# Mutating a nanobody against a Bosea DUF6894 protein

The target is a DUF6894 domain-containing protein from Bosea.

Target sequence: MPRFFITSDDGNGAVSHDGPVEFPDRNTATRDAQSSLADVAREKLPGVRRFKSSVKVDDEAGDEVYRASLEFKGQTGAEIRMAADESSDEADRAADDVAASLRSKPS

Starting nanobody, numbered sequentially rather than by an antibody scheme: QVQLVESGGGLVRTGGSLRLSCAASGSISGISPMKWYRQAPGLQREWIATIFSSGYTNYASSVEGRFTGSRENEETVYLYLNNLEPEDTAVYYCEVYIFFSGRSYWGQGTQVTVSS

Computed backbone of the complex, before any changes:
């Protein structure tokens, strides 16, 4: 069976297998790599607000066969409101700064 | 934490059948391949089957046609041992590769004994 080198990262740093992994062909290696990303997402999501994961498959010749990544970012309603308030406050502060700059201009 | 448990071993007569299982528990994501090995007393460990998450399977010639591997779900694989012979007596192990740990994990094994 052909052999492949797997590199994966679940957000805690890239990890490589100690040696090649056998798959019957590149399509199987690709499908199993894709499935592994879905599995990691299922395991991680109940406990995190964000994560990024990736997988990369190379053949024995060193040619890249496949790469994929997933990124998740969730926000609570409070976080959404806080971001909206901060954006509004920043705009108000910028307008106030402009107004203050015009009034403080010496003659 | 990954934990692997093989079960289903036992004593059986020549010509009999057994079903072994390998169940993974804990945070087990990205399992493929899953492999079965066996080790008879005084011999080196022998690879016998590989089951991929895609469903593809591969067998050693010594067991092809008699043993069938299958994946029940993301956590459990079976090895059906048919037409057993005394030479099949061994401790049977499963090994799983986990993509995101980059390492393989082994179970403790289950004993299969085939009497004449």
């Amino acid at each position: 069976m052909p052999r492949f080198f797997i590199t994966s990262d679940d957000g805690n740093g890239a990890v490589s297998h100690d040696g090649p992994v056998e798959f019957p062909d590149r399509n199987t290696a690709t499908r199993d790599a894709q499935s592994s990303l879905a599995d990691v997402a299922r395991e991680k999501l109940p406990g995190v607000r964000r994560f990024k994961s990736s997988v990369k498959v190379d053949d024995e010749a060193g040619d890249e066969v496949y790469r994929a990544s997933l990124e998740f970012k969730g926000q609570t309603g409070a976080e959404i409101r806080m971001a909206a308030d901060e954006s509004s406050d920043e705009a108000d502060r910028a307008a106030d700064d402009v107004a203050a700059s015009l009034r403080s201009k010496p003659s | 934490q990954v934990q692997l448990v093989e079960s289903g071993g036992g004593l059986v007569r020549t010509g009999g059948s057994l079903r072994l299982s390998c169940a993974a528990s804990g945070s087990i994501s990205g399992i493929s391949p899953m492999k079965w090995y066996r080790q008879a007393p005084g011999l080196q460990r022998e690879w016998i089957a590989t089951i991929f998450s895609s469903g593809y399977t591969n067998y050693a010639s010594s067991v092809e046609g008699r043993f069938t591997g299958s994946r029940e779900n993301e956590e459990t694989v079976y090895l059906y041992l048919n037409n057993l012979e005394p030479e099949d007596t061994a401790v049977y192990y499963c090994e799983v590769y986990i993509f995101f740990s980059g390492r393989s994990y082994w179970g403790q094994g289950t004993q299969v004994t085939v009497s004449s």

All structures and binding effects described here are computed predictions, not experimental measurements.

## Phe100→Tyr/Gly102→Ala

This CDR3 mutant underperforms the starting design badly in silico and is discarded. The binder's Phe100 lies against target Ser8, Asp9, Asp10, Ser36, Leu37, Val40 and Ser54, while Gly102 grazes the target loop from Val15 to Asp18. The mutant cannot be placed reliably on the target. An added hydroxyl or methyl group may crowd these sites, but the two effects cannot be separated.

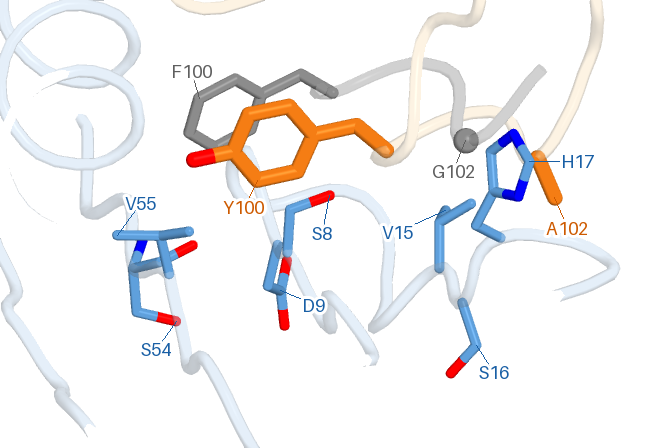
Phe100→Tyr/Gly102→Ala overlaid on the earlier pose near target Ser8, Asp9 and Val15 to His17, with old side chains gray, new ones orange and target residues blue. In every panel, a dashed line is a polar contact in that particular model; the text goes by what most predictions agree on, which may be fewer bonds.

## Tyr56→Pro

Predicted affinity rises with this CDR2 mutation, and the mutant becomes the working design. Tyrosine rests on target Pro24, whereas proline only brushes the helix residues Thr28 and Arg31. Nearby, the binder's Ser54 gains contact with target Arg31 and a further hydrogen bond to Asp32, although binder Asn58 loses target Met1. Proline restricts the backbone, so it may help by positioning its neighbours.

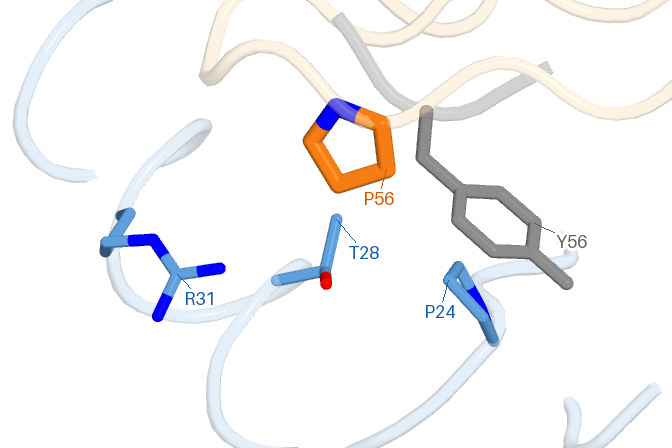
Tyr56→Pro beside target Pro24, Thr28 and Arg31.

## Pro56→Tyr/Phe100→Ala

The mutant comes out far behind in the prediction and is dropped. Its binding position is uncertain. Restoring tyrosine makes it simply the starting nanobody with alanine at 100, and that nanobody has a defined pose. Suspicion therefore falls on the missing phenyl ring, which spans the target strand at Ser8 and the helix at Ser36 and Val40.

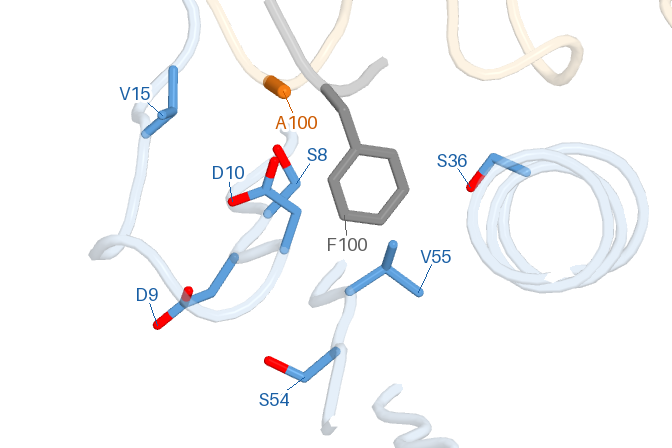
Pro56→Tyr/Phe100→Ala overlaid on the earlier pose, showing position 100 near target Ser8, Asp9, Asp10 and Ser36.

## Ser53→Ala/Gly102→Ser

Together these mutations are predicted to diminish binding sharply, so the working design stays. In CDR2, Ser53 hydrogen-bonds to target Asp32 through both backbone and side chain. In CDR3, Gly102 makes a backbone-to-backbone hydrogen bond with target Asp18. No dependable complex emerges for the mutant, leaving open whether the lost hydroxyl at 53 or the added side chain at 102 matters more.

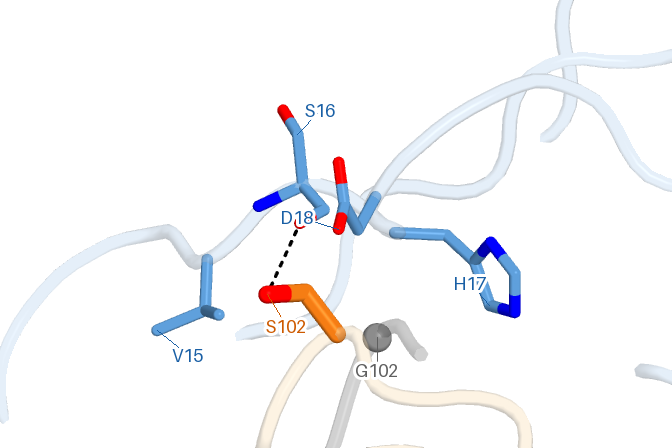
Gly102→Ser beside target Val15, Ser16, His17 and Asp18.

## Tyr97→Ser/Ser101→Gly

This CDR3 pair is far inferior by the score and is not kept. The binder's Tyr97 covers target Ile6, His17 and Val21, while Ser101 hardly reaches Val15. The mutant's placement is unresolved. Serine probably leaves that largely nonpolar patch uncovered, though glycine could also loosen the binder's loop.

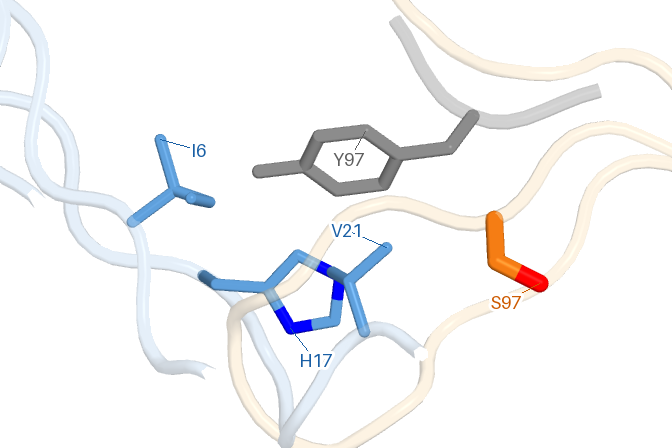
Tyr97→Ser overlaid on the earlier pose near target Ile6, His17 and Val21.

## Phe99→Ile

The isoleucine mutant outperforms the working design in silico and replaces it. In CDR3, phenylalanine contacts target Ile6, Phe23, Asp32, Ala33 and Ser36. Isoleucine keeps only Ile6 and Ser36, along with the backbone hydrogen bond to target Ser8. The shrinking contacts do not explain the gain. One possibility is that a β-branched residue, which favors an extended backbone, suits a position bonded to a target strand.

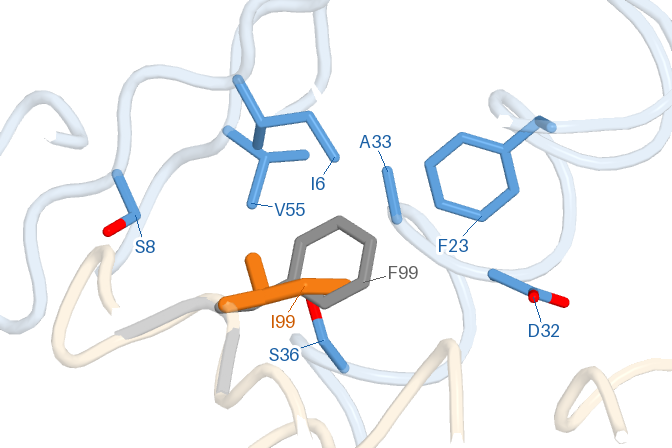
Phe99→Ile among target Ile6, Ser8, Phe23, Ala33 and Ser36.

## Tyr97→His/Ile99→His

Predicted affinity falls steeply, and both histidines are rejected. In the working design, Tyr97 meets target His17 and Val21, and Ile99 meets Ile6 and Ser36. The mutant has no trustworthy pose. Polar imidazole rings may be poor partners for the target's valine and isoleucine, but neither mutation can be blamed individually.

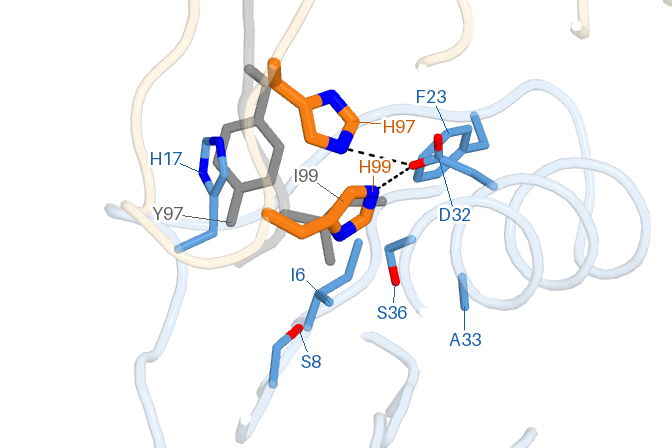
Tyr97→His/Ile99→His near target Ile6, Ser8, His17 and Ser36.

## Ser54→Ala

This single CDR2 mutation leaves the mutant far behind in the prediction, and serine stays. The binder's Ser54 touches target Arg31 and hydrogen-bonds to Asp32 through backbone and side chain. With alanine, the complex is no longer well defined. Since only a hydroxyl is removed, its bond to the target carboxylate is probably an important anchor.

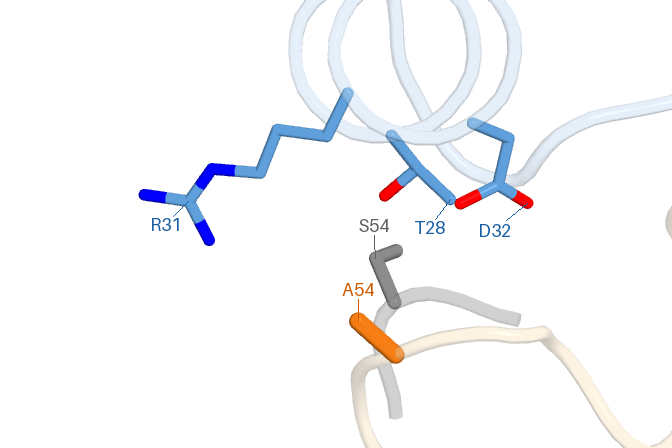
Ser54→Ala overlaid on the earlier pose near target Thr28, Arg31 and Asp32.

## Ser32→Pro/Phe100→Ser

The pair underperforms by a wide margin in silico and is set aside. In CDR1, Ser32 hydrogen-bonds to target Asp32, while CDR3's Phe100 fills a site that includes target Leu37, Val40 and Val55. The mutant's position cannot be established. Proline cannot donate a hydrogen bond and serine cannot replace a ring's nonpolar surface, so either loss could contribute.

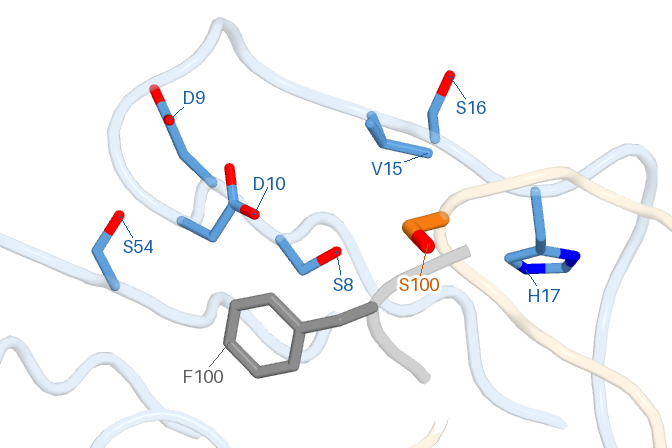
Phe100→Ser overlaid on the earlier pose near target Ser8, Asp9, Asp10 and Ser54.

## Ser29→Asp/Ser53→Ala

These mutations are predicted to boost binding, and both enter the working design. In CDR1, Ser29 touches only target Val40, whereas aspartate also reaches Asp39 and Glu43. This puts like charges close together at Glu43, so charge pairing does not explain the gain. The binder's Ala53 gives up a side-chain hydrogen bond to target Asp32 but keeps the backbone one and rests against that residue.

Neither mutation can take sole credit. However, alanine is evidently tolerated at 53, which suggests that Gly102→Ser was the costly half of the earlier pair.

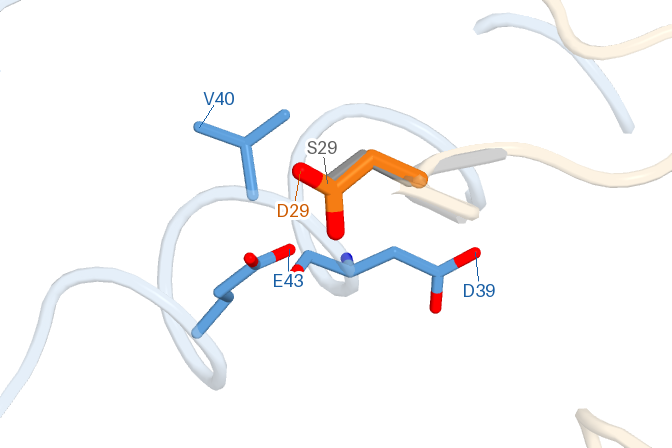
Ser29→Asp beside target Asp39, Val40 and Glu43.

## Gly102→Asn

By the score this mutant is greatly inferior, so glycine is retained. Asparagine touches target Val15 and His17, but the binder's backbone hydrogen bond with Asp18 disappears. Glycine probably permits a close approach or a backbone shape that other residues disfavor, consistent with the poor predictions for the mutants carrying alanine or serine here.

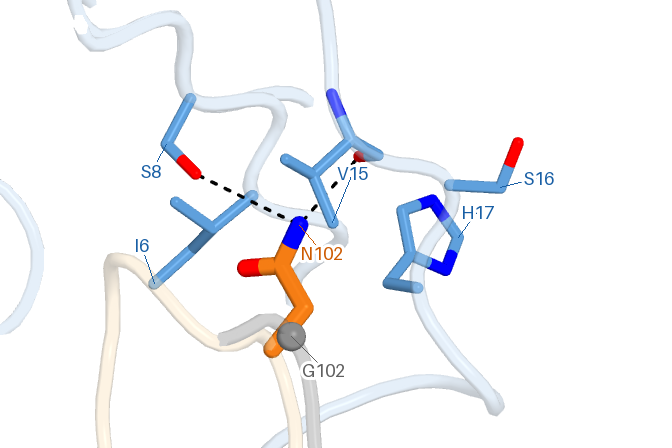
Gly102→Asn near target Val15, Ser16 and His17.

## Tyr97→Trp

Predicted affinity falls, and the working design keeps tyrosine. At this stage Tyr97 contacts only target Val21. Tryptophan adds Ile6 and His17 and forms a hydrogen bond to the latter. These gains do not account for the outcome, and they show that a larger contact surface need not make a better design.

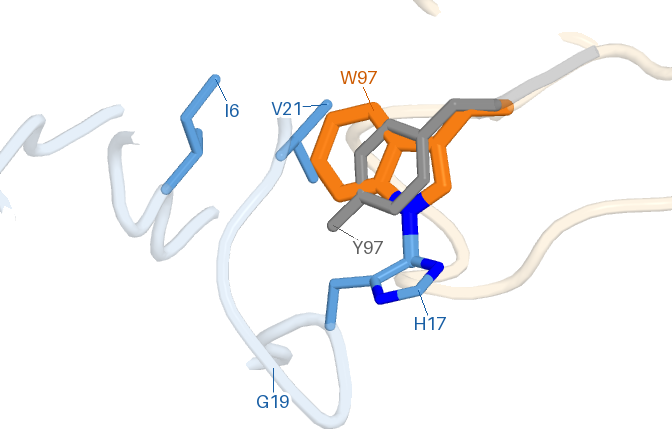
Tyr97→Trp beside target Ile6, His17, Gly19 and Val21.

## Ile99→Leu/Arg103→Lys

Both mutations are chemically conservative, yet the mutant underperforms severely in silico and is discarded. Leucine adds contacts with target Asp32 and Ala33, but the backbone hydrogen bond to Ser8 passes from binder position 99 to Phe100. The salt bridge between binder Arg103 and target Asp18 is lost, as lysine finds no lasting partner. In CDR1, Gly30 also loses its backbone bond to target Asp39. The pattern suggests a shifted interface, to which either mutation may contribute.

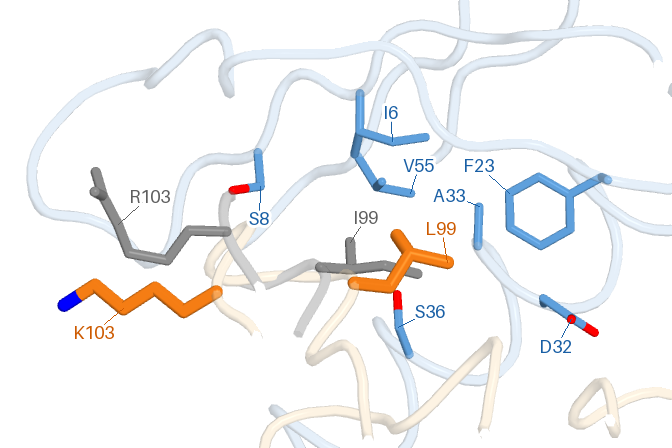
Ile99→Leu/Arg103→Lys, with target Ile6, Ser8, Asp32, Ala33 and Ser36 drawn.

## Ser54→Met/Ser101→Glu

A large drop in predicted affinity rules this mutant out, and its binding mode is uncertain. Methionine, like alanine, lacks the hydroxyl that binder Ser54 offers target Asp32. Glutamate replaces a serine that skims target Val15 and Ser16, adding negative charge near an already acidic surface. The lost hydroxyl could suffice, so little can be concluded about position 101.

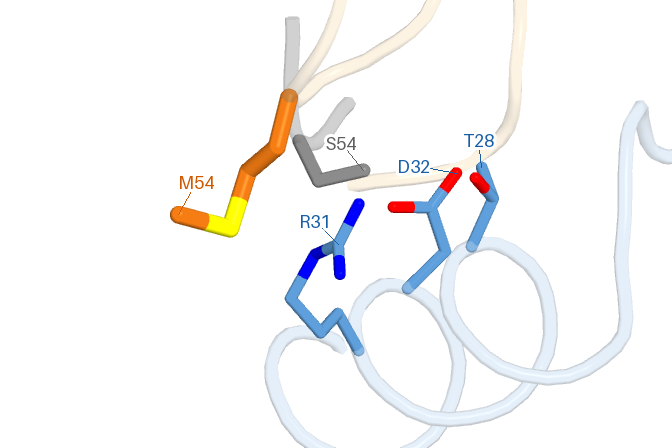
Ser54→Met overlaid on the earlier pose near target Thr28, Arg31 and Asp32.

## Pro56→Tyr

On its own, this reversion is predicted to diminish binding greatly, and proline remains. The binder's Pro56 now sits against target Thr28, whereas the tyrosine mutant has no reliable placement. Because the starting nanobody accommodates tyrosine, the mutations adopted since may have made the design more dependent on proline.

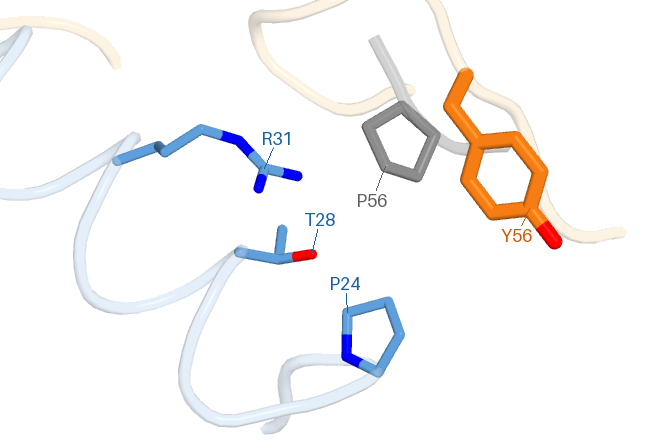
Pro56→Tyr overlaid on the earlier pose near target Pro24, Thr28 and Arg31.

## Ile28→Ala/Phe52→Trp

This mutant comes out ahead in the prediction and becomes the working design. Neither residue at CDR1 position 28 holds a steady target contact. In CDR2, tryptophan keeps phenylalanine's contacts with target Met1, Phe23, Pro24 and Thr28 and adds Glu22, hydrogen-bonding to its backbone, as an indole NH can and a phenyl ring cannot. Binder Lys35 also gains a salt bridge to target Glu22, and Ser27 a hydrogen bond to Glu43. Tryptophan is the likelier contributor, though an indirect effect of Ala28 cannot be excluded.

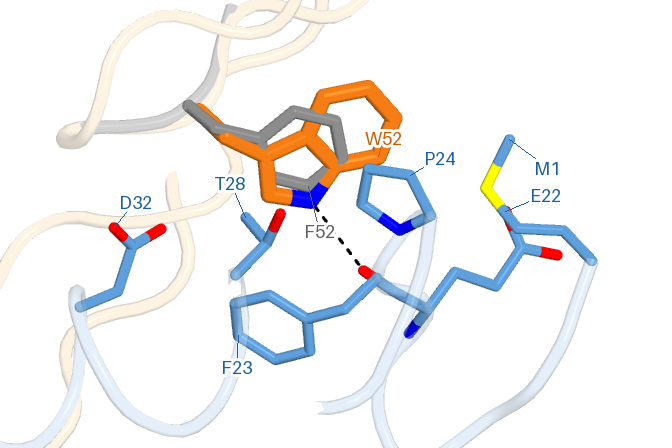
Phe52→Trp against target Met1, Glu22, Phe23, Pro24 and Thr28.

## The resulting nanobody

The best design carries Ile28→Ala/Ser29→Asp/Phe52→Trp/Ser53→Ala/Tyr56→Pro/Phe99→Ile. It far outperforms the starting nanobody in silico, and its interface is predicted with confidence.

Final sequence: QVQLVESGGGLVRTGGSLRLSCAASGSADGISPMKWYRQAPGLQREWIATIWASGPTNYASSVEGRFTGSRENEETVYLYLNNLEPEDTAVYYCEVYIIFSGRSYWGQGTQVTVSS

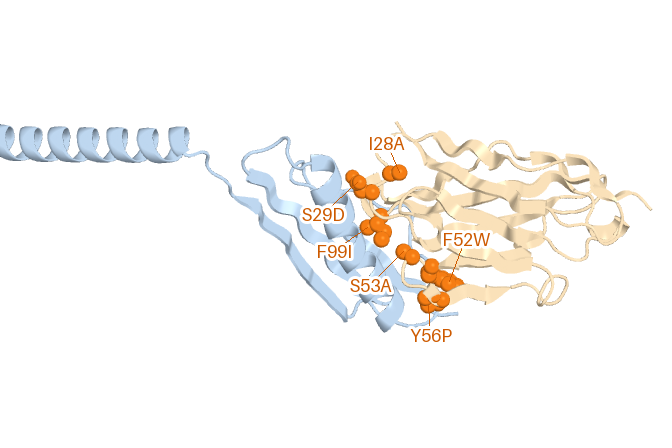
The final complex, with the target pale blue, the binder pale orange and side chains that differ from the start as orange spheres.

## What this target wants from a binder

The predictions favor hydrogen-bond donors around the target's helix residue Asp32, supplied by binder Ser32, Ser54 and the backbone of Ala53. The hydroxyl at 54 has the clearest support, while that at 53 appears dispensable. Beside them, proline is preferred to tyrosine at 56, and a large aromatic at 52 covers the target loop from Glu22 to Pro24, with tryptophan also bonding to its backbone.

In CDR3, the predictions favor tyrosine at 97 over target Val21, a compact hydrophobic isoleucine at 99 against Ile6, and phenylalanine at 100 between strand and helix. Position 102 is best left as glycine, with Arg103 beside target Asp18. Other polar contacts in the final model join binder Ser27, Gly30, Lys35 and framework Glu74 to target Glu43, Asp39, Glu22 and Arg42, respectively, though none is tested by mutation.

The predictions argue against adding a side chain at binder position 102, removing the hydroxyl at 54, replacing Phe100 or enlarging Tyr97. Extra contacts are a poor guide here, especially when they come at the cost of a backbone hydrogen bond to the target.